# Designing a minibinder for a Bosea DUF3558 protein

The target is a DUF3558 domain-containing protein from Bosea, possibly just one domain of it. Its binding site combines a hydrophobic helix, strands bearing polar and nonpolar side chains, and neighboring loops.

Target sequence: MRKLMLPVLATILLAASSGRLAAQGADNPTCKLFTQNEAAAYVGASVGNAESGLLPGSSACSWSGEGADNKMSISVFPAGNALQLKNWGFESWEGFRSLPNIGAKAYVARTPVMEIMGKKMGGEWQSGAIVGNDYVAVGLKGPKANADAAVALLKEAIKRRQ

Starting binder, with 79 residues and three helices: DLMEELMEKLAEKMAEAMEEIVEETGESEEEVEKKFTPLFFLFASFVDSDDFGPPDPAEAEKLAKSMAEQMMKQVRKAL

Co-folded model of the target and the binder:
């Protein structure tokens, strides 16, 4: 049997085994990049406290409002095979634009709307880039969410992570 | 733990989905992998969020299967 997805799987599993799990919790460095008030400003509505992602091998943070319509998120994954991202899936997403002035393989697009086990997912403005050995992606839903806002968030996140 | 188990199951279902798309379309394995990669990260971010909560082991299999089916649907649109 061919092992055709090993590089993608290895990216996440290797990150988990390498101990990058230390970045989990509300104290993770990604959650310290922005305050609740700053997140609310990007979203255009009230949001709750920073909530750390639970996935081993990543460093993620989100600020969510009431319901499903108001959210800011920042995700950091080991880049791994992300160098190939510009040649496929992102380009098919709504409103896709390449952002060569921000960084390697930087982009903004609206994520696909889909349904997973009865739950509606996606439909947020996402902007991402390769930064060193990491893939950094930000997402916005809410009254002020649009492509330019997502790009601005990505730029500020990259700046503050330095 | 439960999140690691979910990610392992998602990876297994994604592997199966990629093989199915290759057989179905005749596309190269490299091209199919490139189409799945951004979706894998997007779905990893969904798992990372509070939206699903921590699934029990039986629900983890079902969730991973549902996610892989959505990945295939999105890849078919992109090909």
């Amino acid at each position: 049997m061919r092992k055709l997805m090993l590089p993608v799987l290895a990216t996440i599993l290797l990150a988990a085994s390498s101990g990058r799990l230390a970045a989990q919790g509300a104290d993770n460095p990604t959650c310290k990049l922005f305050t609740q008030n700053e997140a609310a400003a990007y979203v255009g509505a009230s949001v709750g406290n920073a909530e750390s992602g639970l996935l081993p091998g990543s460093s993620a943070c989100s600020w969510s409002g009431e319901g499903a319509d108001n959210k800011m998120s920042i995700s950091v994954f080991p880049a791994g095979n992300a160098l190939q991202l510009k040649n496929w899936g992102f380009e098919s997403w709504e409103g896709f634009r390449s952002l060569p002035n921000i960084g390697a393989k930087a982009y903004v697009a609206r994520t696909p709307v889909m349904e997973i086990m009865g739950k509606k997912m996606g439909g947020e403005w996402q902007s991402g880039a390769i930064v060193g050995n990491d893939y950094v992606a930000v997402g916005l839903k809410g009254p002020k969410a649009n492509a330019d806002a997502a790009v601005a968030l990505l730029k500020e996140a990259i700046k503050r992570r330095q | 733990d439960l999140m690691e188990e979910l990610m392992e199951k998602l990876a297994e279902k994604m592997a199966e989905a990629m093989e199915e798309i290759v057989e179905e379309t005749g596309e190269s394995e490299e091209e199919v992998e490139k189409k799945f990669t951004p979706l894998f990260f997007l779905f990893a971010s969904f798992v990372d969020s509070d939206d699903f909560g921590p699934p029990d082991p039986a629900e983890a299999e079902k969730l991973a299967k549902s996610m892989a089916e959505q990945m295939m649907k999105q890849v078919r649109k992109a090909l």

All structures and binding changes described here are computational predictions, not experimental observations. Each mutant is compared with its parent, the best design so far, and its mutations carry forward only if it becomes the new parent.

## The central helix and its flanks

Problem: What does Leu39 to Ile do in the binder's second helix?

Solution: The mutant scores below the parent. Both side chains only graze target Trp93, so the contacts leave the drop unexplained.

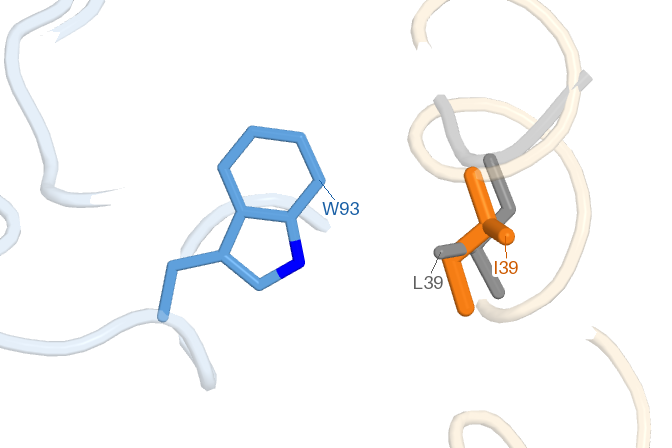
Leu39 to Ile near target Trp93, with the old side chain gray, the new one orange and target residues blue. Each close-up shows one of several predicted models, with close polar atoms joined by dashes; the text counts only contacts that most of the models share.

Problem: How does Lys62 to Arg fare in the third helix?

Solution: It scores about level with the parent. Either positive side chain rests against target Met117, though binder Asp51 loses its salt bridge to target Lys71.

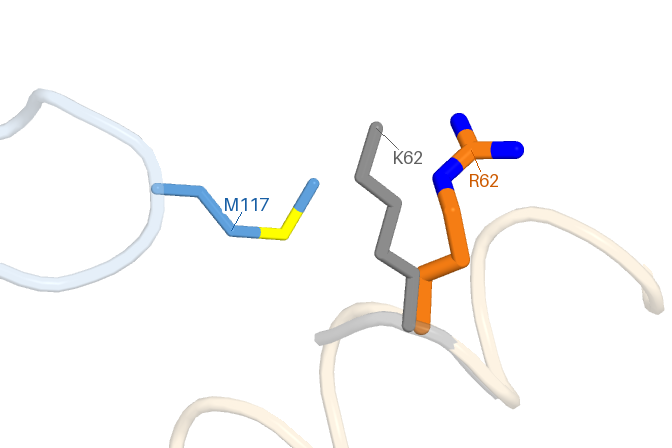
Lys62 to Arg beside target Met117.

Problem: What follows from Glu19 to Trp in the first helix and Asp48 to Leu in the second?

Solution: The mutant is a far poorer predicted binder and cannot be placed reliably. Glu19 hardly reaches the target, whereas Asp48 hydrogen-bonds to target Ser58 and the backbone of Leu54 and Leu55. Leucine's side chain cannot do this, a likely cause, although neither mutation is tested alone.

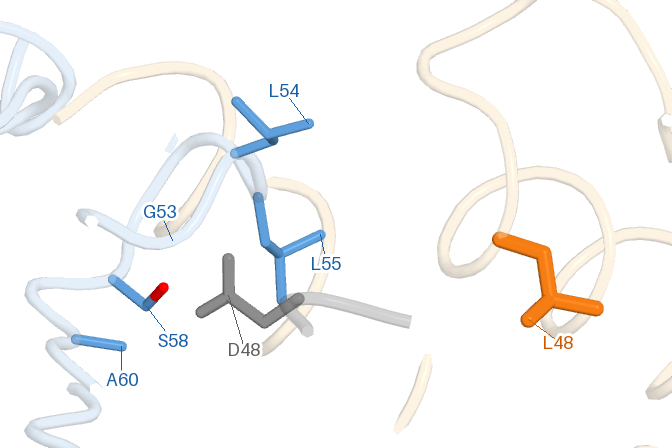
Asp48 to Leu, laid onto the parent's pose, near target Leu54, Leu55 and Ser58.

Problem: What about Phe41 to Leu in the second helix, with Asp51 to Glu in the following loop?

Solution: The pair is superior by the score and becomes the parent. Leu41 keeps target Tyr135 while exchanging Phe77 and Ala82 for Trp88. The longer Glu51 retains the salt bridge to target Lys71 and adds one to Lys119. Either hydrophobic fit or charge pairing could be responsible.

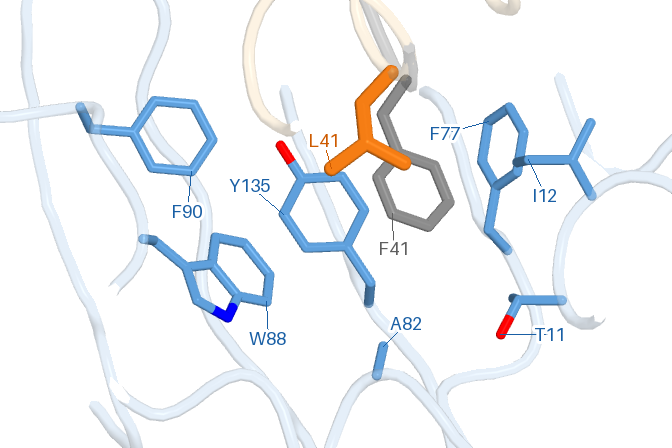
Phe41 to Leu among target Phe77, Ala82, Trp88 and Tyr135.

## The binder's loop and surrounding helices

Problem: What does Phe52 to Tyr do in the loop?

Solution: It is inferior by the score. Tyr52 keeps the ring's contacts and adds a hydrogen bond to the backbone of target Ile116, but binder Glu51 loses its Lys119 salt bridge and Met121 contact on the target. Those losses may outweigh the gain.

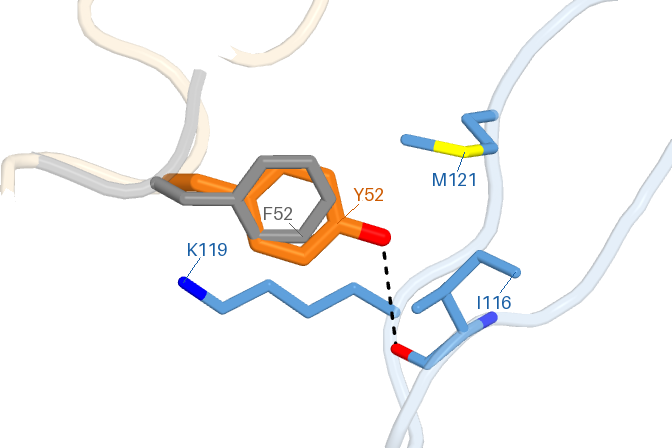
Phe52 to Tyr beside target Ile116, Lys119 and Met121.

Problem: How do Phe46 to Gln in the second helix and Ser66 to Asp in the third fare?

Solution: Together they score below the parent. Gln46 keeps target Met121 but loses Met114, while Asp66 stays against target Met117. Added polarity may suit these methionines poorly, at either position.

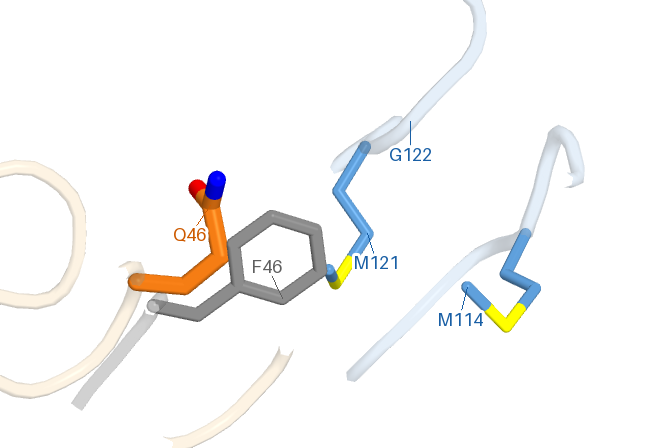
Phe46 to Gln near target Met114 and Met121.

Problem: What happens with Glu19 to Asp in the first helix?

Solution: Predicted binding is essentially unchanged. A glancing approach to target Arg2 gives way to contact with Met1, apparently an even trade.

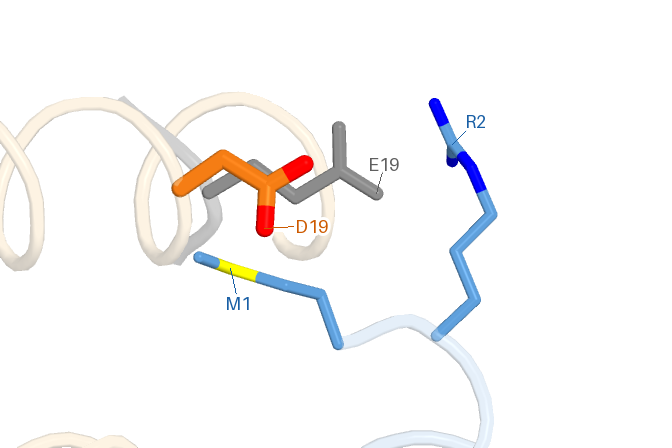
Glu19 to Asp near target Met1 and Arg2.

Problem: What comes of Glu4 to Lys in the first helix, with Phe52 to Leu in the loop?

Solution: The mutant roughly ties the parent. Lys4 keeps target Ala16 but leaves Pro56. Leu52 loses target Lys119 yet still covers Ile116 and Met121, suggesting that a smaller hydrophobic group can serve here.

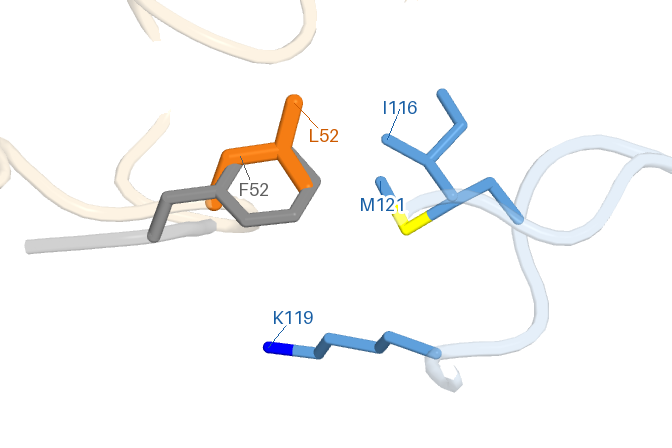
Phe52 to Leu beside target Ile116, Lys119 and Met121.

Problem: How does Lys62 to Arg behave in the current parent?

Solution: Again the score hardly moves. Arginine lies against target Met117 as lysine does, and finds no new partner.

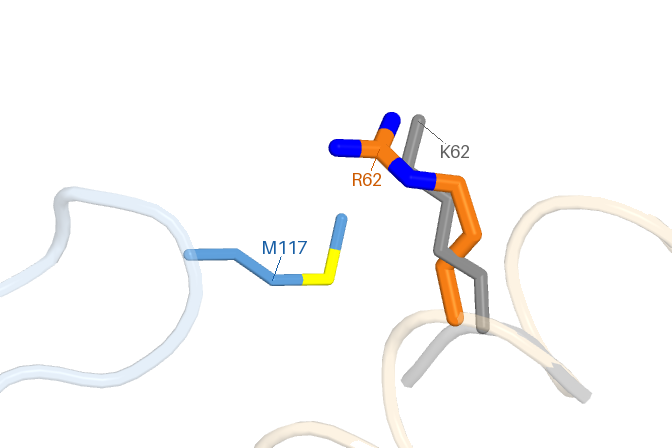
Lys62 to Arg next to target Met117.

## The target's strands and nearby helices

Problem: What does Ser45 to Glu do in the second helix?

Solution: It scores about the same as the parent. Serine only brushes target Ser75 and Phe77. Glutamate reaches a hydrogen bond with target Ser73 but approaches the negative Glu124, so repulsion may cancel the benefit.

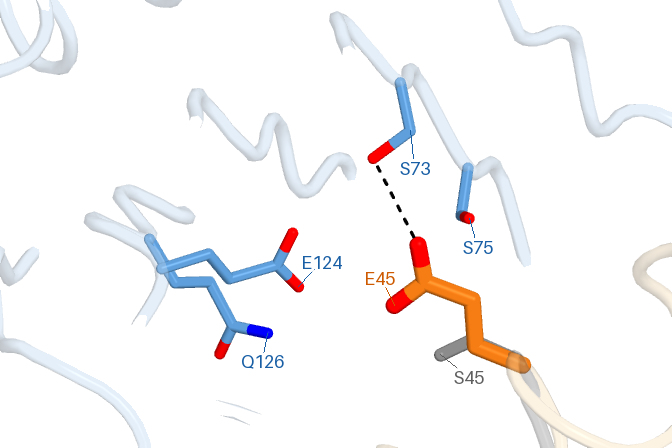
Ser45 to Glu near target Ser73, Ser75 and Glu124.

Problem: And Leu42 to Met, a helical turn away?

Solution: This mutant scores far below the parent. Met42 keeps target Trp93 and Thr111 and adds Met114 and Met121, while binder Phe46 loses target Met114. The longer, more flexible chain may disturb its neighbors, though the contacts do not explain so large a drop.

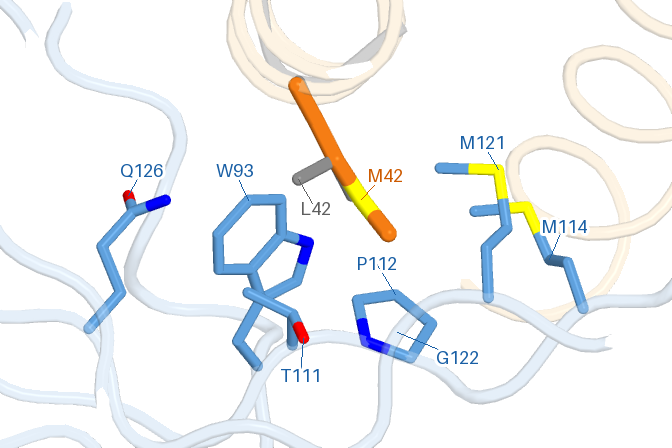
Leu42 to Met among target Trp93, Thr111, Met114 and Met121.

Problem: What results from Ala11 to Tyr in the first helix and Leu63 to Trp in the third?

Solution: The result is a poorer predicted binder. Both keep their old contacts, with Tyr11 adding a hydrogen bond to the backbone of target Arg2 and Trp63 reaching target Ile116. Elsewhere, binder Glu51 loses its salt bridge to target Lys119, so accommodating the bulk may carry a cost.

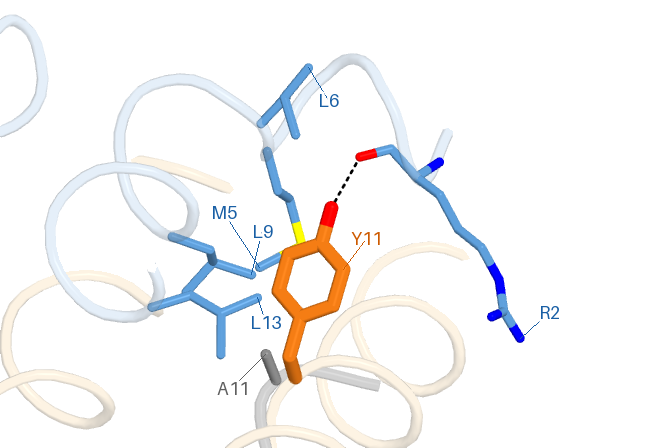
Ala11 to Tyr near target Arg2 and Leu9.

Problem: How does the second helix respond to Leu42 to Ile with Ser49 to Trp?

Solution: The mutant is far inferior by the score, and its pose shifts. Position 42 moves from target Trp93 and Thr111 to Phe77 and Tyr135. Position 49, formerly skimming target Lys71, meets Leu54. Either branching or bulk could be responsible, though the methionine result also suggests that position 42 is sensitive.

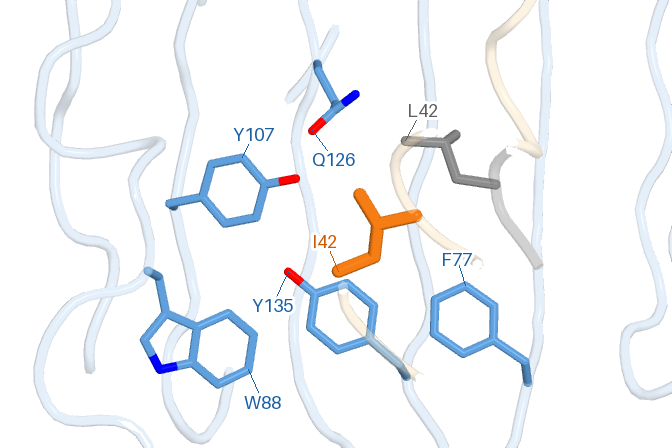
Leu42 to Ile, with the parent laid onto the new pose, near target Phe77 and Tyr135.

Problem: What does Ser45 to Arg do in the second helix?

Solution: It scores above the parent and replaces it. Where serine scarcely makes contact, arginine hydrogen-bonds to target Ser73 and Ser75, lies along Phe77 and Ala137, and forms a salt bridge with Glu124. Glutamate also reaches Ser73 without a gain, so complementary charge and fuller packing probably make the difference.

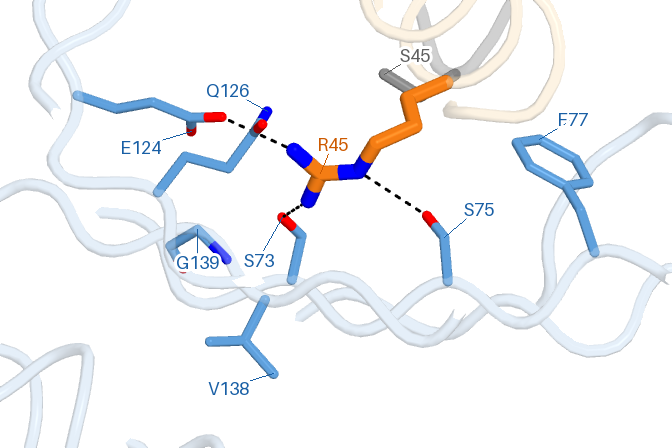
Ser45 to Arg among target Ser73, Ser75, Phe77 and Glu124.

## Along the binder's second helix

Problem: What is the effect of Glu29 to Lys with Lys34 to His?

Solution: The score stays about level. Position 29 lets go of target Leu4. His34 replaces a salt bridge to target Glu91 with a hydrogen bond and also bonds to the backbone of Asn87 and Gly89. Gains and losses may balance.

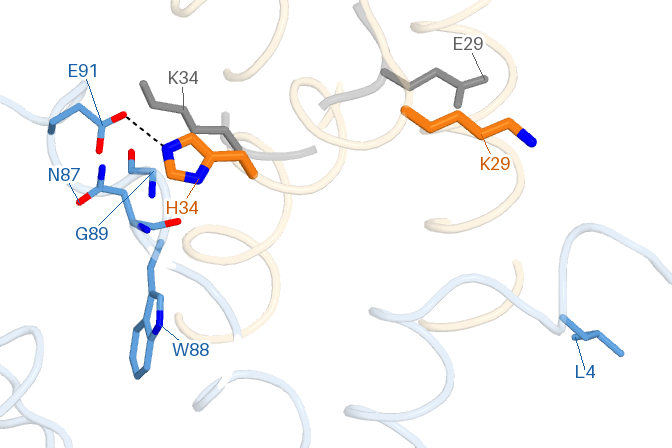
Lys34 to His and Glu29 to Lys, with target Leu4, Asn87, Gly89 and Glu91.

Problem: How do Phe46 to Met and Ser49 to Asn fare?

Solution: They give a better predicted binder, which becomes the parent. Met46 keeps target Met121 but loses Met114. Unlike the barely engaged serine, Asn49 touches target Ser62, hydrogen-bonds to Ser75 and makes a backbone hydrogen bond with Lys71. These polar contacts plausibly help, but neither mutation is isolated.

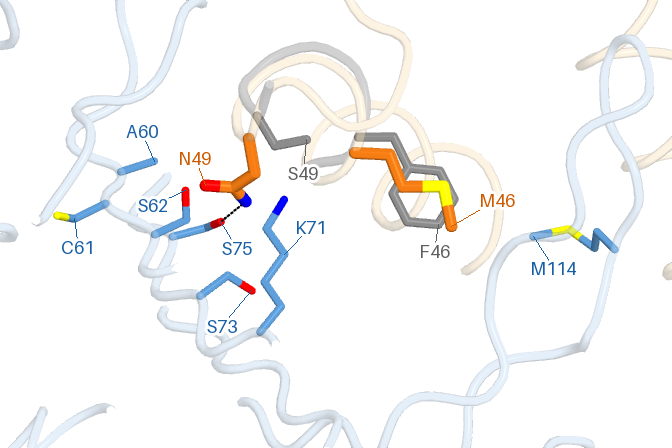
Ser49 to Asn and Phe46 to Met, with target Ser62, Lys71, Ser75 and Met114.

Problem: What happens with Thr37 to Asn and Met46 to Ile?

Solution: The mutant scores below the parent. Position 37 loses its faint contact with target Val8, while Ile46 still meets target Met121. The contacts offer no clear explanation.

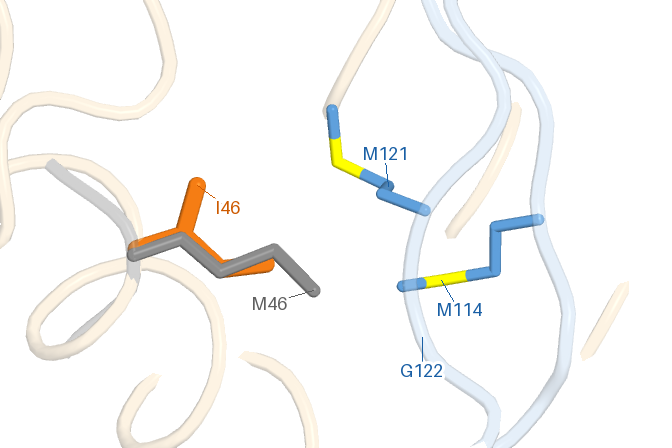
Met46 to Ile near target Met114 and Met121.

Problem: What if Thr37 to Asn comes with Leu39 to Met?

Solution: This pair is comparable to the parent by the score. Asn37 now meets target Trp88, and Met39, like leucine, only grazes target Trp93 and Pro112. This hints, without proof, that Ile46 causes the preceding drop.

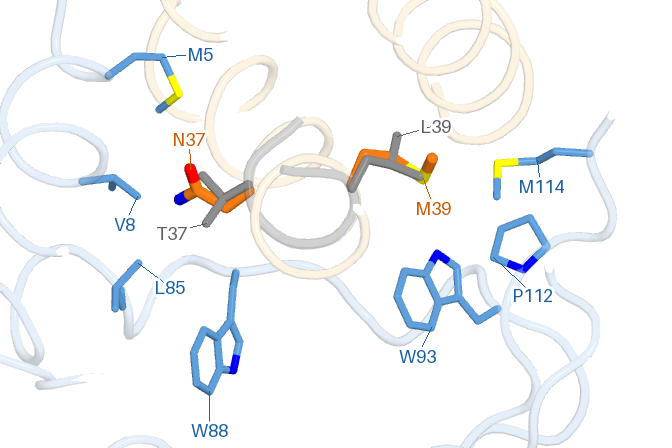
Thr37 to Asn and Leu39 to Met near target Val8, Trp88, Trp93 and Pro112.

## The whole interface

The best design carries Phe41 to Leu, Ser45 to Arg, Phe46 to Met, Ser49 to Asn and Asp51 to Glu. It scores far above the start, and its interface is predicted with confidence.

Final sequence: DLMEELMEKLAEKMAEAMEEIVEETGESEEEVEKKFTPLFLLFARMVDNDEFGPPDPAEAEKLAKSMAEQMMKQVRKAL

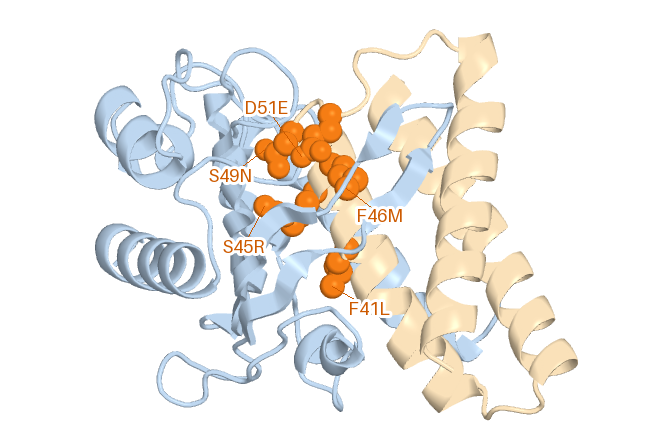
The final complex, with the target pale blue, the binder pale orange and changed side chains as orange spheres.

The predictions favor an interface built around the binder's second helix and following loop. Hydrophobic side chains suit position 41 against target Trp88 and Tyr135, and positions 46 and 52 against target Met121. Position 42 favors leucine, beside target Trp93 and Thr111.

The favored polar residues each have matching partners: a long, positive Arg45 for target Glu124 and nearby serines, Asp48 for the target backbone at Leu54 and Leu55, Asn49 for target Ser75, and an acidic residue at 51 for target Lys71.

The predictions argue against Met42, Ile39 and Tyr52 in the binder. Less certainly, since these come in pairs, they disfavor Ile42, Leu48, glutamine or isoleucine at 46, Asp66, and bulky aromatics at 11, 49 and 63. Extra contacts alone do not ensure better predicted binding.